Designing an antibody Fv against a RelE/ParE family toxin

The target is a type II toxin-antitoxin system RelE/ParE family toxin from Bacillota, or possibly one domain of it: METTQQYKTAYTETAIQDLEEKADYISCQFRDPALALTWYTRLRDAIQQNLKTMPLKYPLYSIEPWHSKGVRLFTFRNDVVLYSVDEAHACVYIRAVCTKGRDLSSHLTRQEHP

The starting Fv, with heavy and light chains each numbered sequentially: VH: QVQLQESGPGLVKPSETLSLTCTVSGFLPKSSSIHWVRQAPGKGLEWLGVISLEGNADYNTPFTSRLTISVDTSKNQFSLKLSSVTAADTAVYYCARSGFFAMDHWGQGTLVTVSS VL: EIVLTQSPDFQSVTPKEKVTITCRASQSVKVILHWYQQKPDQSPKLLIKHADILHSGIPSRFSGSGSGTDFTLTINSLEAEDAATYYCQQSYSLPWTFGQGTKLEIK

Co-folded model of the target and the binder:
């Protein structure tokens, strides 16, 4: 019987900033910190549950250079999680979190460029 | 760079009111909250309460009858008043800033001794 | 109120060893758990936020894991400067609470 490879999740500094900015937006815009907490915890849980195994199951982002770099999209409710997989180290790198409908390529370029 | 500094008297008599001020310098984002945390000598950290920049405060349950936290946003000053103090209130008092998540900036702390 | 229980209360450790500290919550805090380091006569310093996210400027030998009720802080190659007391803290539910602390000493 073969065991499914478990992957660790790691968040880039850009992805952490994306999460904090949206949580702050929800908290301030709706004057409801509990709503921001619920949004955040649901998203973190969805990322960990859905990407800990078989993280290659979600589609590659079709736009270059991201497609060739192996950037994948995981959509959860109104958010798109952009990530890549390091199979050699069994690690999923969360690179960005964007609201659905945003220009993902521009966001990745600004947030991940050294 | 946000910096926090606690100030107030180091000695308070039993049954009197302990009064402290946290002065914040540098940029304080609008989503910030200011927390008060204390630590009795040789003991762990105890969360006392929090206040938003709008003045909405929440207190730890044992302190709801004795503790008032307030803000003067024009001076970036946050106040703590703890009434009816006893020797059990002797501690180092910290103020700390949080955004949505964790307390990421702390003052240096100020020791308050309750003694007759 | 959510009670956080740390283990161990005290640990004497040799430099370059791996150190593990645990924090157990009386009810789920999801991932909304943080770790602080406090050296003698100093203010607490944030190390790990949200269970497993390293705070900016913290050395990579520190890591965190867990969700729900069981959490772990790991120091992967202890250095002498890591002698301190470590606290977990939850901000999932008011009132916010700290664990009782874990004191690490060198030797």
């Amino acid at each position: 019987m073969e065991t499914t490879q478990q992957y660790k999740t790691a968040y880039t500094e850009t992805a952490i900033q994306d999460l904090e900015e949206k949580a702050d937006y929800i908290s301030c815009q709706f004057r409801d910190p509990a709503l921001a907490l619920t949004w955040y915890t649901r998203l973190r849980d969805a990322i960990q549950q859905n990407l800990k195994t078989m993280p290659l199951k979600y589609p590659l982002y079709s736009i270059e250079p991201w497609h060739s770099k192996g950037v994948r999209l995981f959509t959860f409710r109104n958010d798109v999680v952009l990530y890549s997989v390091d199979e050699a180290h069994a690690c999923v790198y969360i690179r960005a979190v964007c609201t659905k409908g945003r220009d993902l390529s521009s966001h990745l370029t600004r947030q991940e460029h050294p | 760079q946000v910096q926090l500094q606690e100030s107030g008297p180091g000695l308070v008599k039993p049954s009197e009111t302990l009064s402290l001020t946290c002065t914040v310098s540098g940029f304080l984002p609008k989503s910030s909250s200011i927390h008060w945390v204390r630590q009795a000598p040789g003991k762990g950290l105890e969360w006392l309460g929090v206040i938003s920049l709008e003045g909405n405060a929440d207190y730890n349950t044992p302190f709801t009858s004795r503790l008032t936290i307030s803000v003067d946003t024009s001076k970036n000053q946050f106040s703590l008043k703890l009434s009816s103090v006893t020797a059990a209130d002797t501690a180092v008092y910290y103020c700390a800033r949080s955004g949505f998540f964790a307390m990421d900036h702390w003052g240096q702390g100020t020791l308050v001794t309750v003694s007759s | 109120e959510i009670v956080l229980t740390q283990s161990p209360d005290f640990q004497s450790v040799t430099p370059k060893e791996k150190v593990t500290i645990t924090c157990r919550a009386s009810q789920s805090v999801k991932v909304i758990l943080h770790w602080y380091q406090q050296k003698p006569d100093q203010s607490p310093k944030l190390l790990i936020k949200h269970a497993d996210i390293l705070h900016s400027g913290i050395p990579s030998r520190f890591s965190g894991s867990g969700s729900g009720t069981d959490f772990t802080l790991t120091i992967n190659s202890l250095e002498a400067e890591d002698a301190a007391t470590y606290y977990c803290q939850q901000s999932y539910s008011l009132p916010w609470t700290f664990g009782q602390g874990t004191k690490l000493e060198i030797k």

Every structure and every change in binding described here is a computational prediction, and none has been checked by measurement.

Should we consider heavy Phe100 to Leu, together with heavy Phe101 to His, a downgrade from the starting design? Yes, a large predicted downgrade, so the starting design remains the current lead. In CDR-H3, heavy Phe100 lies against target Ala23, Ala36, Leu37 and Tyr40, and heavy Phe101 against target Glu20 and Tyr40. With a smaller side chain at one position and a more polar one at the other, the Fv cannot be placed reliably. This largely nonpolar helical surface probably needs the hydrophobic rings, though the round cannot separate their roles.

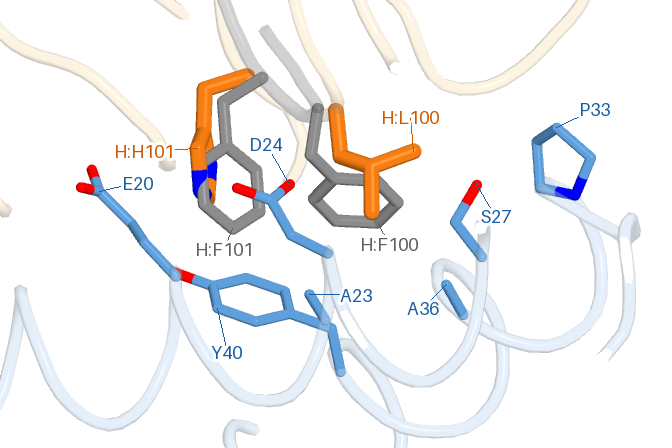
Heavy Phe100 to Leu and Phe101 to His, with old side chains in gray, new ones in orange, and target residues including Glu20, Ala23, Ala36 and Tyr40 in blue. Only one of the repeated predictions is pictured each time, with dashes for its possible hydrogen bonds; the text goes by what most predictions agree on, which may be fewer bonds.

Would heavy Ser32 to Asp with light Ile53 to Phe bind better or worse than the current lead? Better, by prediction, and both replacements carry forward. Light Ile53 in CDR-L2 meets only target Ile16, whereas the larger Phe also reaches Tyr11, Thr12 and Glu13. Heavy position 32 has no lasting contact before or after, but a salt bridge appears between heavy Glu54 and target Arg31. The ring's wider reach is a tempting explanation, yet either replacement could be responsible.

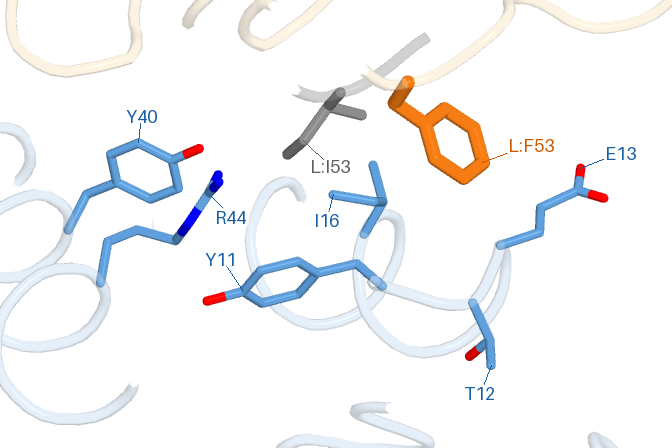
Light Ile53 to Phe, beside target Tyr11, Thr12, Glu13 and Ile16.

Do heavy Gly99 to Ser and light Phe53 to Thr make this a better or a worse binder? Neither; predicted binding stays comparable, and the lead is unchanged. Light Thr53 retains only target Ile16, while heavy Ser99 hydrogen bonds to target Glu20, where Gly merely grazed Asp24. The pose shifts: heavy Phe100 trades target Ala36 and Leu37 for Leu19 and Glu20, heavy Ser31 gains a hydrogen bond to target Asp24, and heavy Glu54 loses its salt bridge. These gains and losses may cancel.

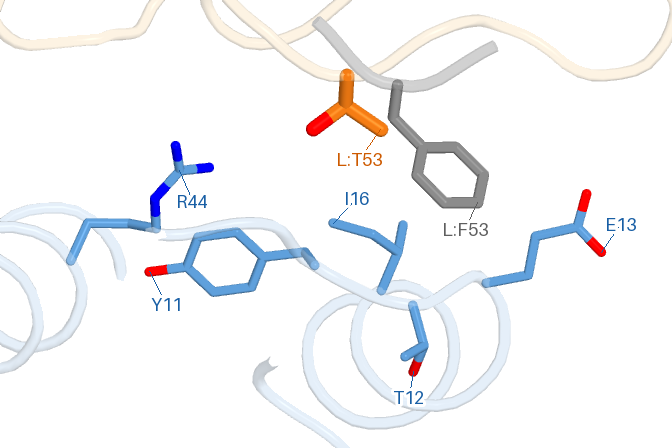
Light Phe53 to Thr, with target Tyr11, Thr12, Glu13 and Ile16.

Does light His50 to Asn improve binding? No, computed binding stays about the same, and His is retained. In the current lead it touches target Ile16 and Tyr40 and hydrogen bonds to Glu20 and Tyr40. Asn keeps both interactions with target Tyr40, drops the others and adds a backbone hydrogen bond to Arg44. Elsewhere, heavy Ser31 and Glu54 lose contacts with target Asp24 and Arg31, respectively. An amide can hydrogen bond much as a histidine ring does, which may suffice here.

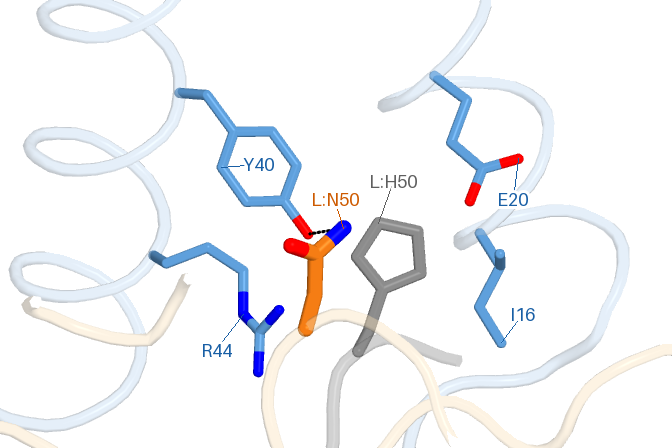
Light His50 to Asn, among target Ile16, Glu20, Tyr40 and Arg44.

Is light Lys30 to Ser a step down from the current lead? No, it is predicted to be essentially a lateral move, and it is not adopted. This CDR-L1 lysine rests against target Thr41 and forms a salt bridge with Asp45; the short, neutral Ser keeps only Thr41. The bridge seems to add little, as often happens when water competes for the charges.

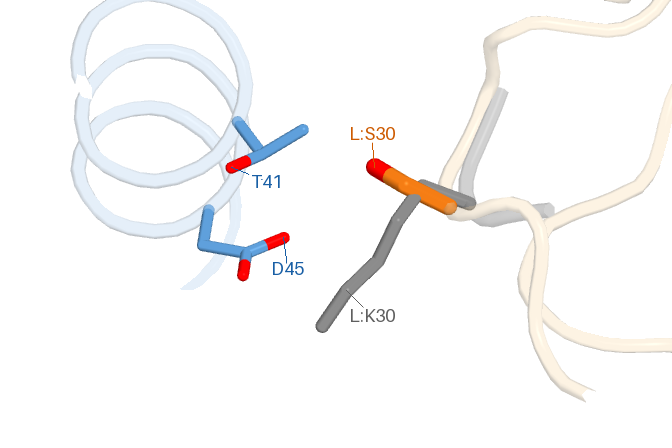
Light Lys30 to Ser, near target Thr41 and Asp45.

Would a variant with heavy Lys30 to Arg and light Trp96 to Tyr bind more strongly or more weakly? Neither; it is modelled as about the same, and the lead stands. Heavy Lys30 in CDR-H1 only brushes target Cys28, and Arg finds no consistent partner. Light position 96 in CDR-L3 has none with either ring. Preserving charge and aromatic character at positions so little involved plausibly leaves the interface undisturbed.

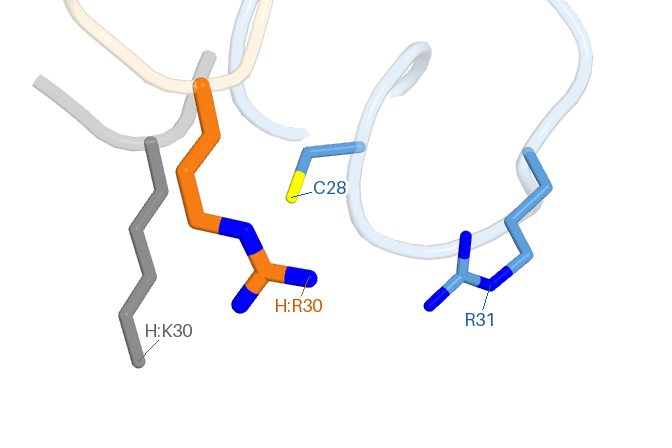
Heavy Lys30 to Arg, with target Cys28 and Arg31.

Can you judge whether heavy Phe100 to Glu, with light Phe53 to Ile, gives a better or a worse binder? A far worse one, by prediction, and the pair is discarded. Heavy Phe100 had covered target Ala23, Ser27, Pro33, Ala36 and Leu37, and light Phe53 the patch around target Ile16; now no trustworthy binding arrangement emerges. A carboxylate facing nonpolar residues, close to the acidic target Glu20 and Asp24, is the likelier culprit, since the starting design accommodates light Ile53. The round does not isolate it, however.

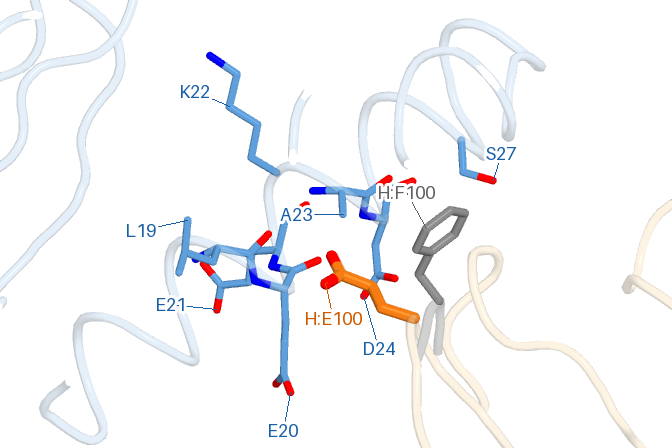
Heavy Phe100 to Glu, overlaid on the earlier design's pose, near target Leu19, Glu20, Ala23, Asp24 and Ser27.

Does light Val31 to Asp strengthen binding? No, predicted binding is far worse, and Val stays. This CDR-L1 valine leans against target Arg44. Asp maintains that contact and even adds a salt bridge to the arginine, so the contacts alone do not explain the loss. Perhaps stripping water from the carboxylate costs more than the bridge repays. Arginine also has a nonpolar stem, which can make a hydrophobic residue a suitable neighbor.

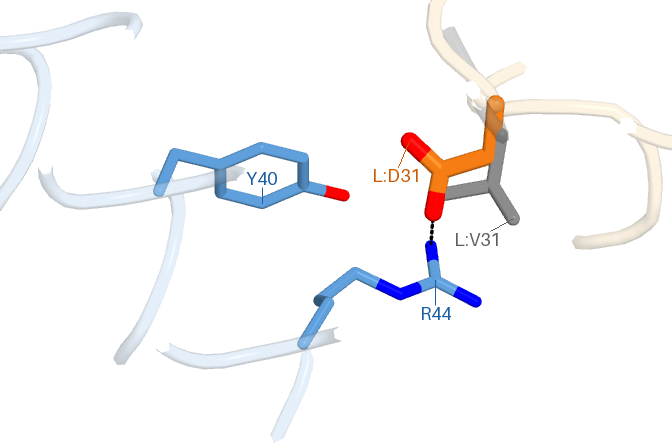
Light Val31 to Asp, beside target Tyr40 and Arg44.

Should heavy Phe100 to Tyr count as a downgrade? Yes, a predicted downgrade, so the lead keeps Phe. Tyr covers the same target residues, Ala23, Ser27, Pro33, Ala36 and Leu37, preserves the backbone hydrogen bond to Asp24, and adds a hydrogen bond to the backbone of Pro33. No lost contact accounts for the result. One inference is that this nonpolar site disfavors a hydroxyl even when it has a partner.

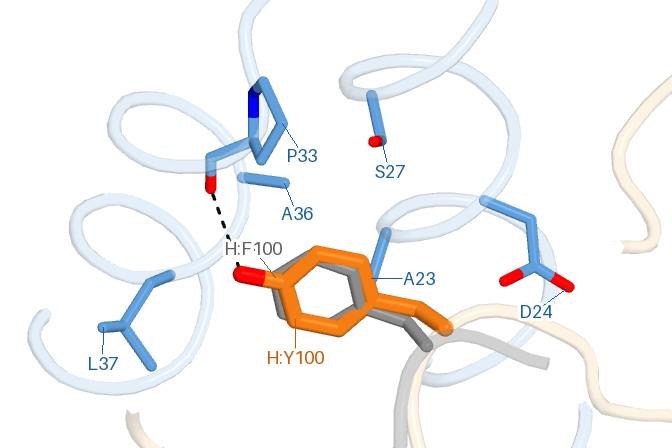
Heavy Phe100 to Tyr, among target Ala23, Asp24, Ser27, Pro33, Ala36 and Leu37.

Would heavy Met103 to Leu bind the target better or worse than the current lead? Better, as computed, and it becomes the new lead. Neither side chain at this CDR-H3 position steadily touches the target, but the nearby rings rearrange. Heavy Phe100 moves from target Ala36 and Leu37 to Leu19 and Glu20, while heavy Phe101 leaves target Glu20 and gains Ala36. The branched, less flexible Leu may support the loop from behind. A similar move of heavy Phe100 brought no net gain in the third round, so that shift may not be the whole explanation.

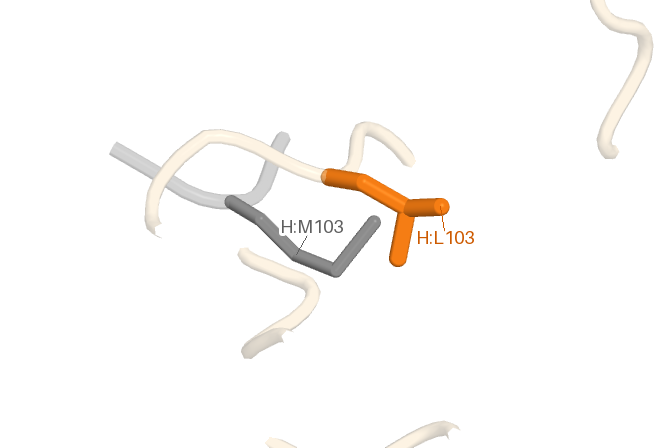
Heavy Met103 to Leu, with no target residue near enough to be drawn.

Do heavy Pro29 to Leu and heavy Gly99 to Arg turn this into a better or a worse binder? A better predicted binder, and both join the lead. Neither original residue holds a contact in the preceding lead. Now heavy Leu29 in CDR-H1 skims target Asp24, and heavy Arg99 in CDR-H3 lies against target Glu20, without a salt bridge. A close approach of like charges, heavy Asp32 and target Asp24, also disappears. Positive charge may suit this acidic stretch, and exchanging Pro and Gly may reshape the loops, but the credit belongs to the pair.

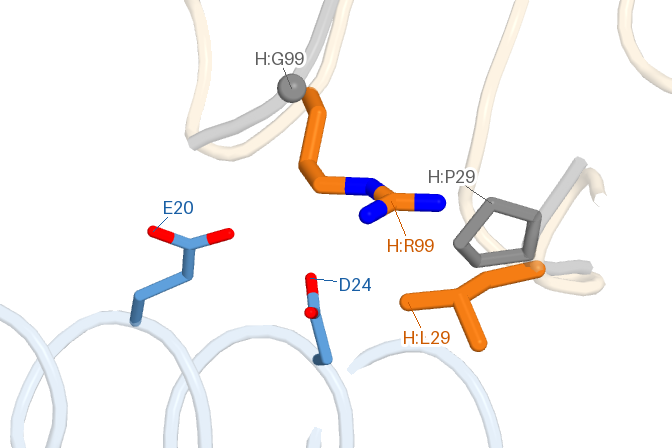
Heavy Gly99 to Arg and Pro29 to Leu, with target Glu20 and Asp24.

Does light Val31 to Thr, together with light Phe53 to Ile, make the Fv bind better? No, it is expected to bind worse, and neither is kept. Light Thr31 still meets target Arg44, while light Ile53 holds target Tyr11 and Ile16 but loses the ring's contacts with Leu19 and Arg44. Target Glu20 exchanges its contact with heavy Arg99 for a salt bridge to light Lys49, and heavy Lys30 and Ser31 gain contacts with target Cys28 and Asp24, respectively. The cost could lie in the missing ring or in Thr placing a hydroxyl where Val has a methyl.

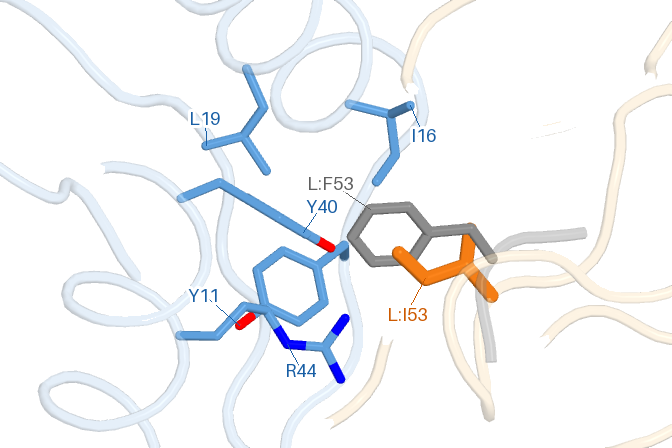
Light Phe53 to Ile, near target Tyr11, Ile16, Leu19 and Arg44.

Would you call light Lys49 to Arg a downgrade? No, the prediction is a sideways move, and Lys remains. This framework lysine only just reaches target Ile16 and Glu20, whereas the longer Arg forms a salt bridge with Glu20. Heavy Arg99 already lies beside that glutamate, so another positive partner may have little to offer.

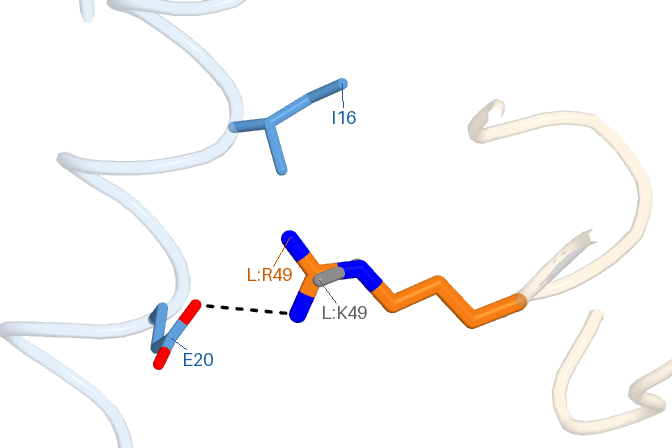
Light Lys49 to Arg, beside target Ile16 and Glu20.

Would heavy Glu54 to Asp bind better or worse than the current lead? Neither; it is computed to be about the same, and it is set aside. In this lead, the CDR-H2 glutamate makes only glancing contact with target Arg31, and the shorter Asp has no stable contact. There seems to be little here to lose.

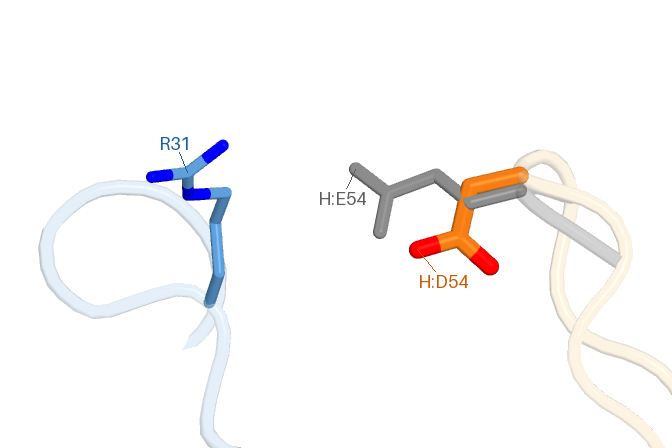
Heavy Glu54 to Asp, with target Arg31.

How would you assess light Val31 to Leu: a better binder or a worse one? A worse one, by prediction, so Val is retained. Leu touches target Tyr40 as well as Arg44, but light Lys30 loses target Thr41 and light His50 loses its backbone hydrogen bond to target Arg44. The extra bulk may push its neighbors out of place. Taken with the Asp and Thr variants, this suggests a site for something both small and nonpolar.

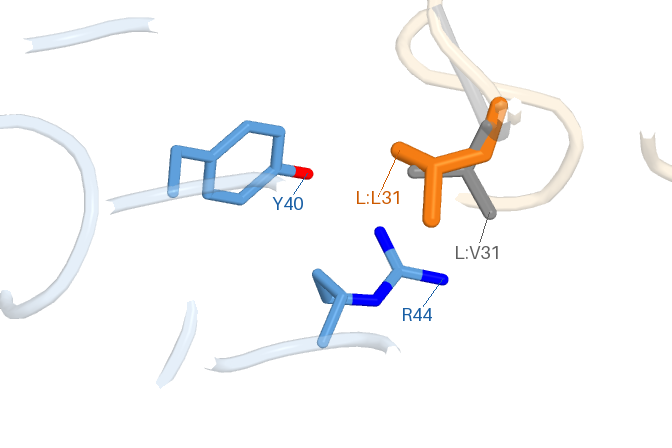
Light Val31 to Leu, next to target Tyr40 and Arg44.

Does heavy Phe101 to Ile tighten binding? No, modelled binding falls sharply, and Phe stays. The ring sits against target Ala36 and Leu37, whereas Ile scarcely reaches Leu37 and Tyr40. Heavy Phe100 and light Phe53 both lose target Leu19, and heavy Arg99 loses target Glu20. New polar links from light Lys49 and His50 to target Glu20, and a contact from light Phe53 to target Glu13, do not compensate. The broad ring probably helps seat the surrounding interface.

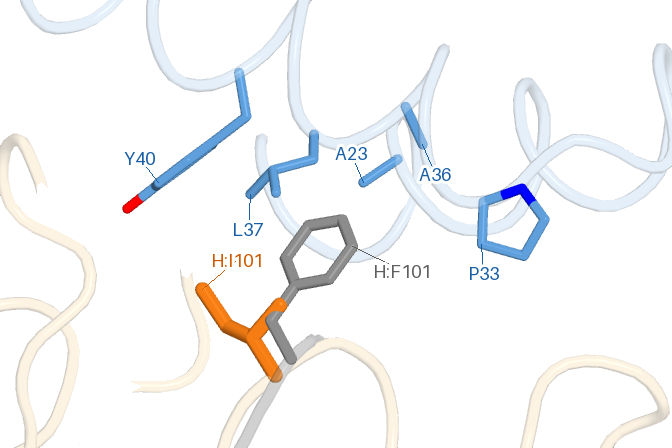
Heavy Phe101 to Ile, among target Ala23, Pro33, Ala36, Leu37 and Tyr40.

Should heavy Glu54 to Asp, combined with light Phe53 to Ile, be considered a downgrade? No, it is predicted to be roughly level, and the lead is unchanged. Heavy Asp54 gives up the faint contact with target Arg31. Light Ile53 keeps target Tyr11 and Ile16 but not Leu19 or Arg44, and heavy Arg99 gains a salt bridge to target Glu20. Since heavy Asp54 alone made little difference, the ring at light position 53 appears dispensable in this lead. That points to light Thr31 as the likelier cause of the loss in the twelfth round.

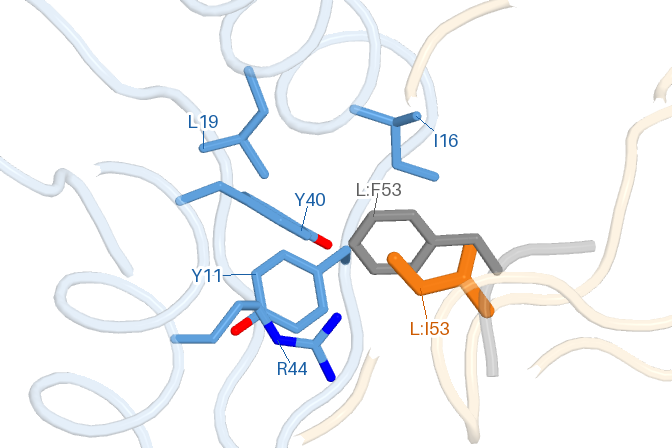
Light Phe53 to Ile, with target Tyr11, Ile16, Leu19, Tyr40 and Arg44.

The best design overall comes from the eleventh round and carries heavy Pro29 to Leu, Ser32 to Asp, Gly99 to Arg and Met103 to Leu, plus light Ile53 to Phe. It is predicted to bind far better than the starting design, and its interface is modelled with confidence.

Its sequence is: VH: QVQLQESGPGLVKPSETLSLTCTVSGFLLKSDSIHWVRQAPGKGLEWLGVISLEGNADYNTPFTSRLTISVDTSKNQFSLKLSSVTAADTAVYYCARSRFFALDHWGQGTLVTVSS VL: EIVLTQSPDFQSVTPKEKVTITCRASQSVKVILHWYQQKPDQSPKLLIKHADFLHSGIPSRFSGSGSGTDFTLTINSLEAEDAATYYCQQSYSLPWTFGQGTKLEIK

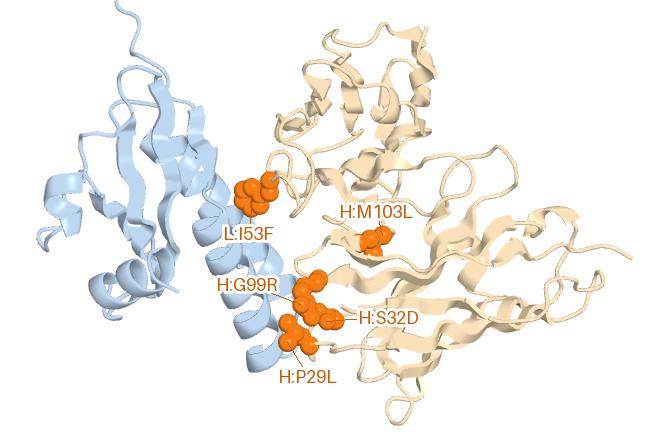
The whole final complex, with the target in pale blue, the binder in pale orange and the side chains that differ from the start as orange spheres.

What, then, does this target want from a binder? The predictions favor Phe at heavy positions 100 and 101, the former against target Leu19, Glu20, Ala23 and Tyr40, the latter against Ala36 and Leu37. They favor a small, nonpolar Val at light position 31, beside target Arg44. Light Ile32, on target Leu37, Tyr40 and Thr41, and light Asp52, bridging to target Arg44, also belong to the modelled interface, as does heavy Ser31, hydrogen bonded to target Asp24, though none of these was varied. Light position 50 accepts His or Asn against target Tyr40, and light position 53 accepts Phe or Ile against target Ile16.

Around this core, the predictions favor Leu at heavy position 103, heavy Leu29 and Arg99 as a pair, and heavy Asp32 and light Phe53 as a pair. They disfavor smaller or more polar substitutes for the CDR-H3 rings, and negative charge, extra bulk or probably even a hydroxyl at light position 31. They also give little reason to chase salt bridges, since gaining one at light position 49 or losing one at light position 30 leaves predicted binding about where it was.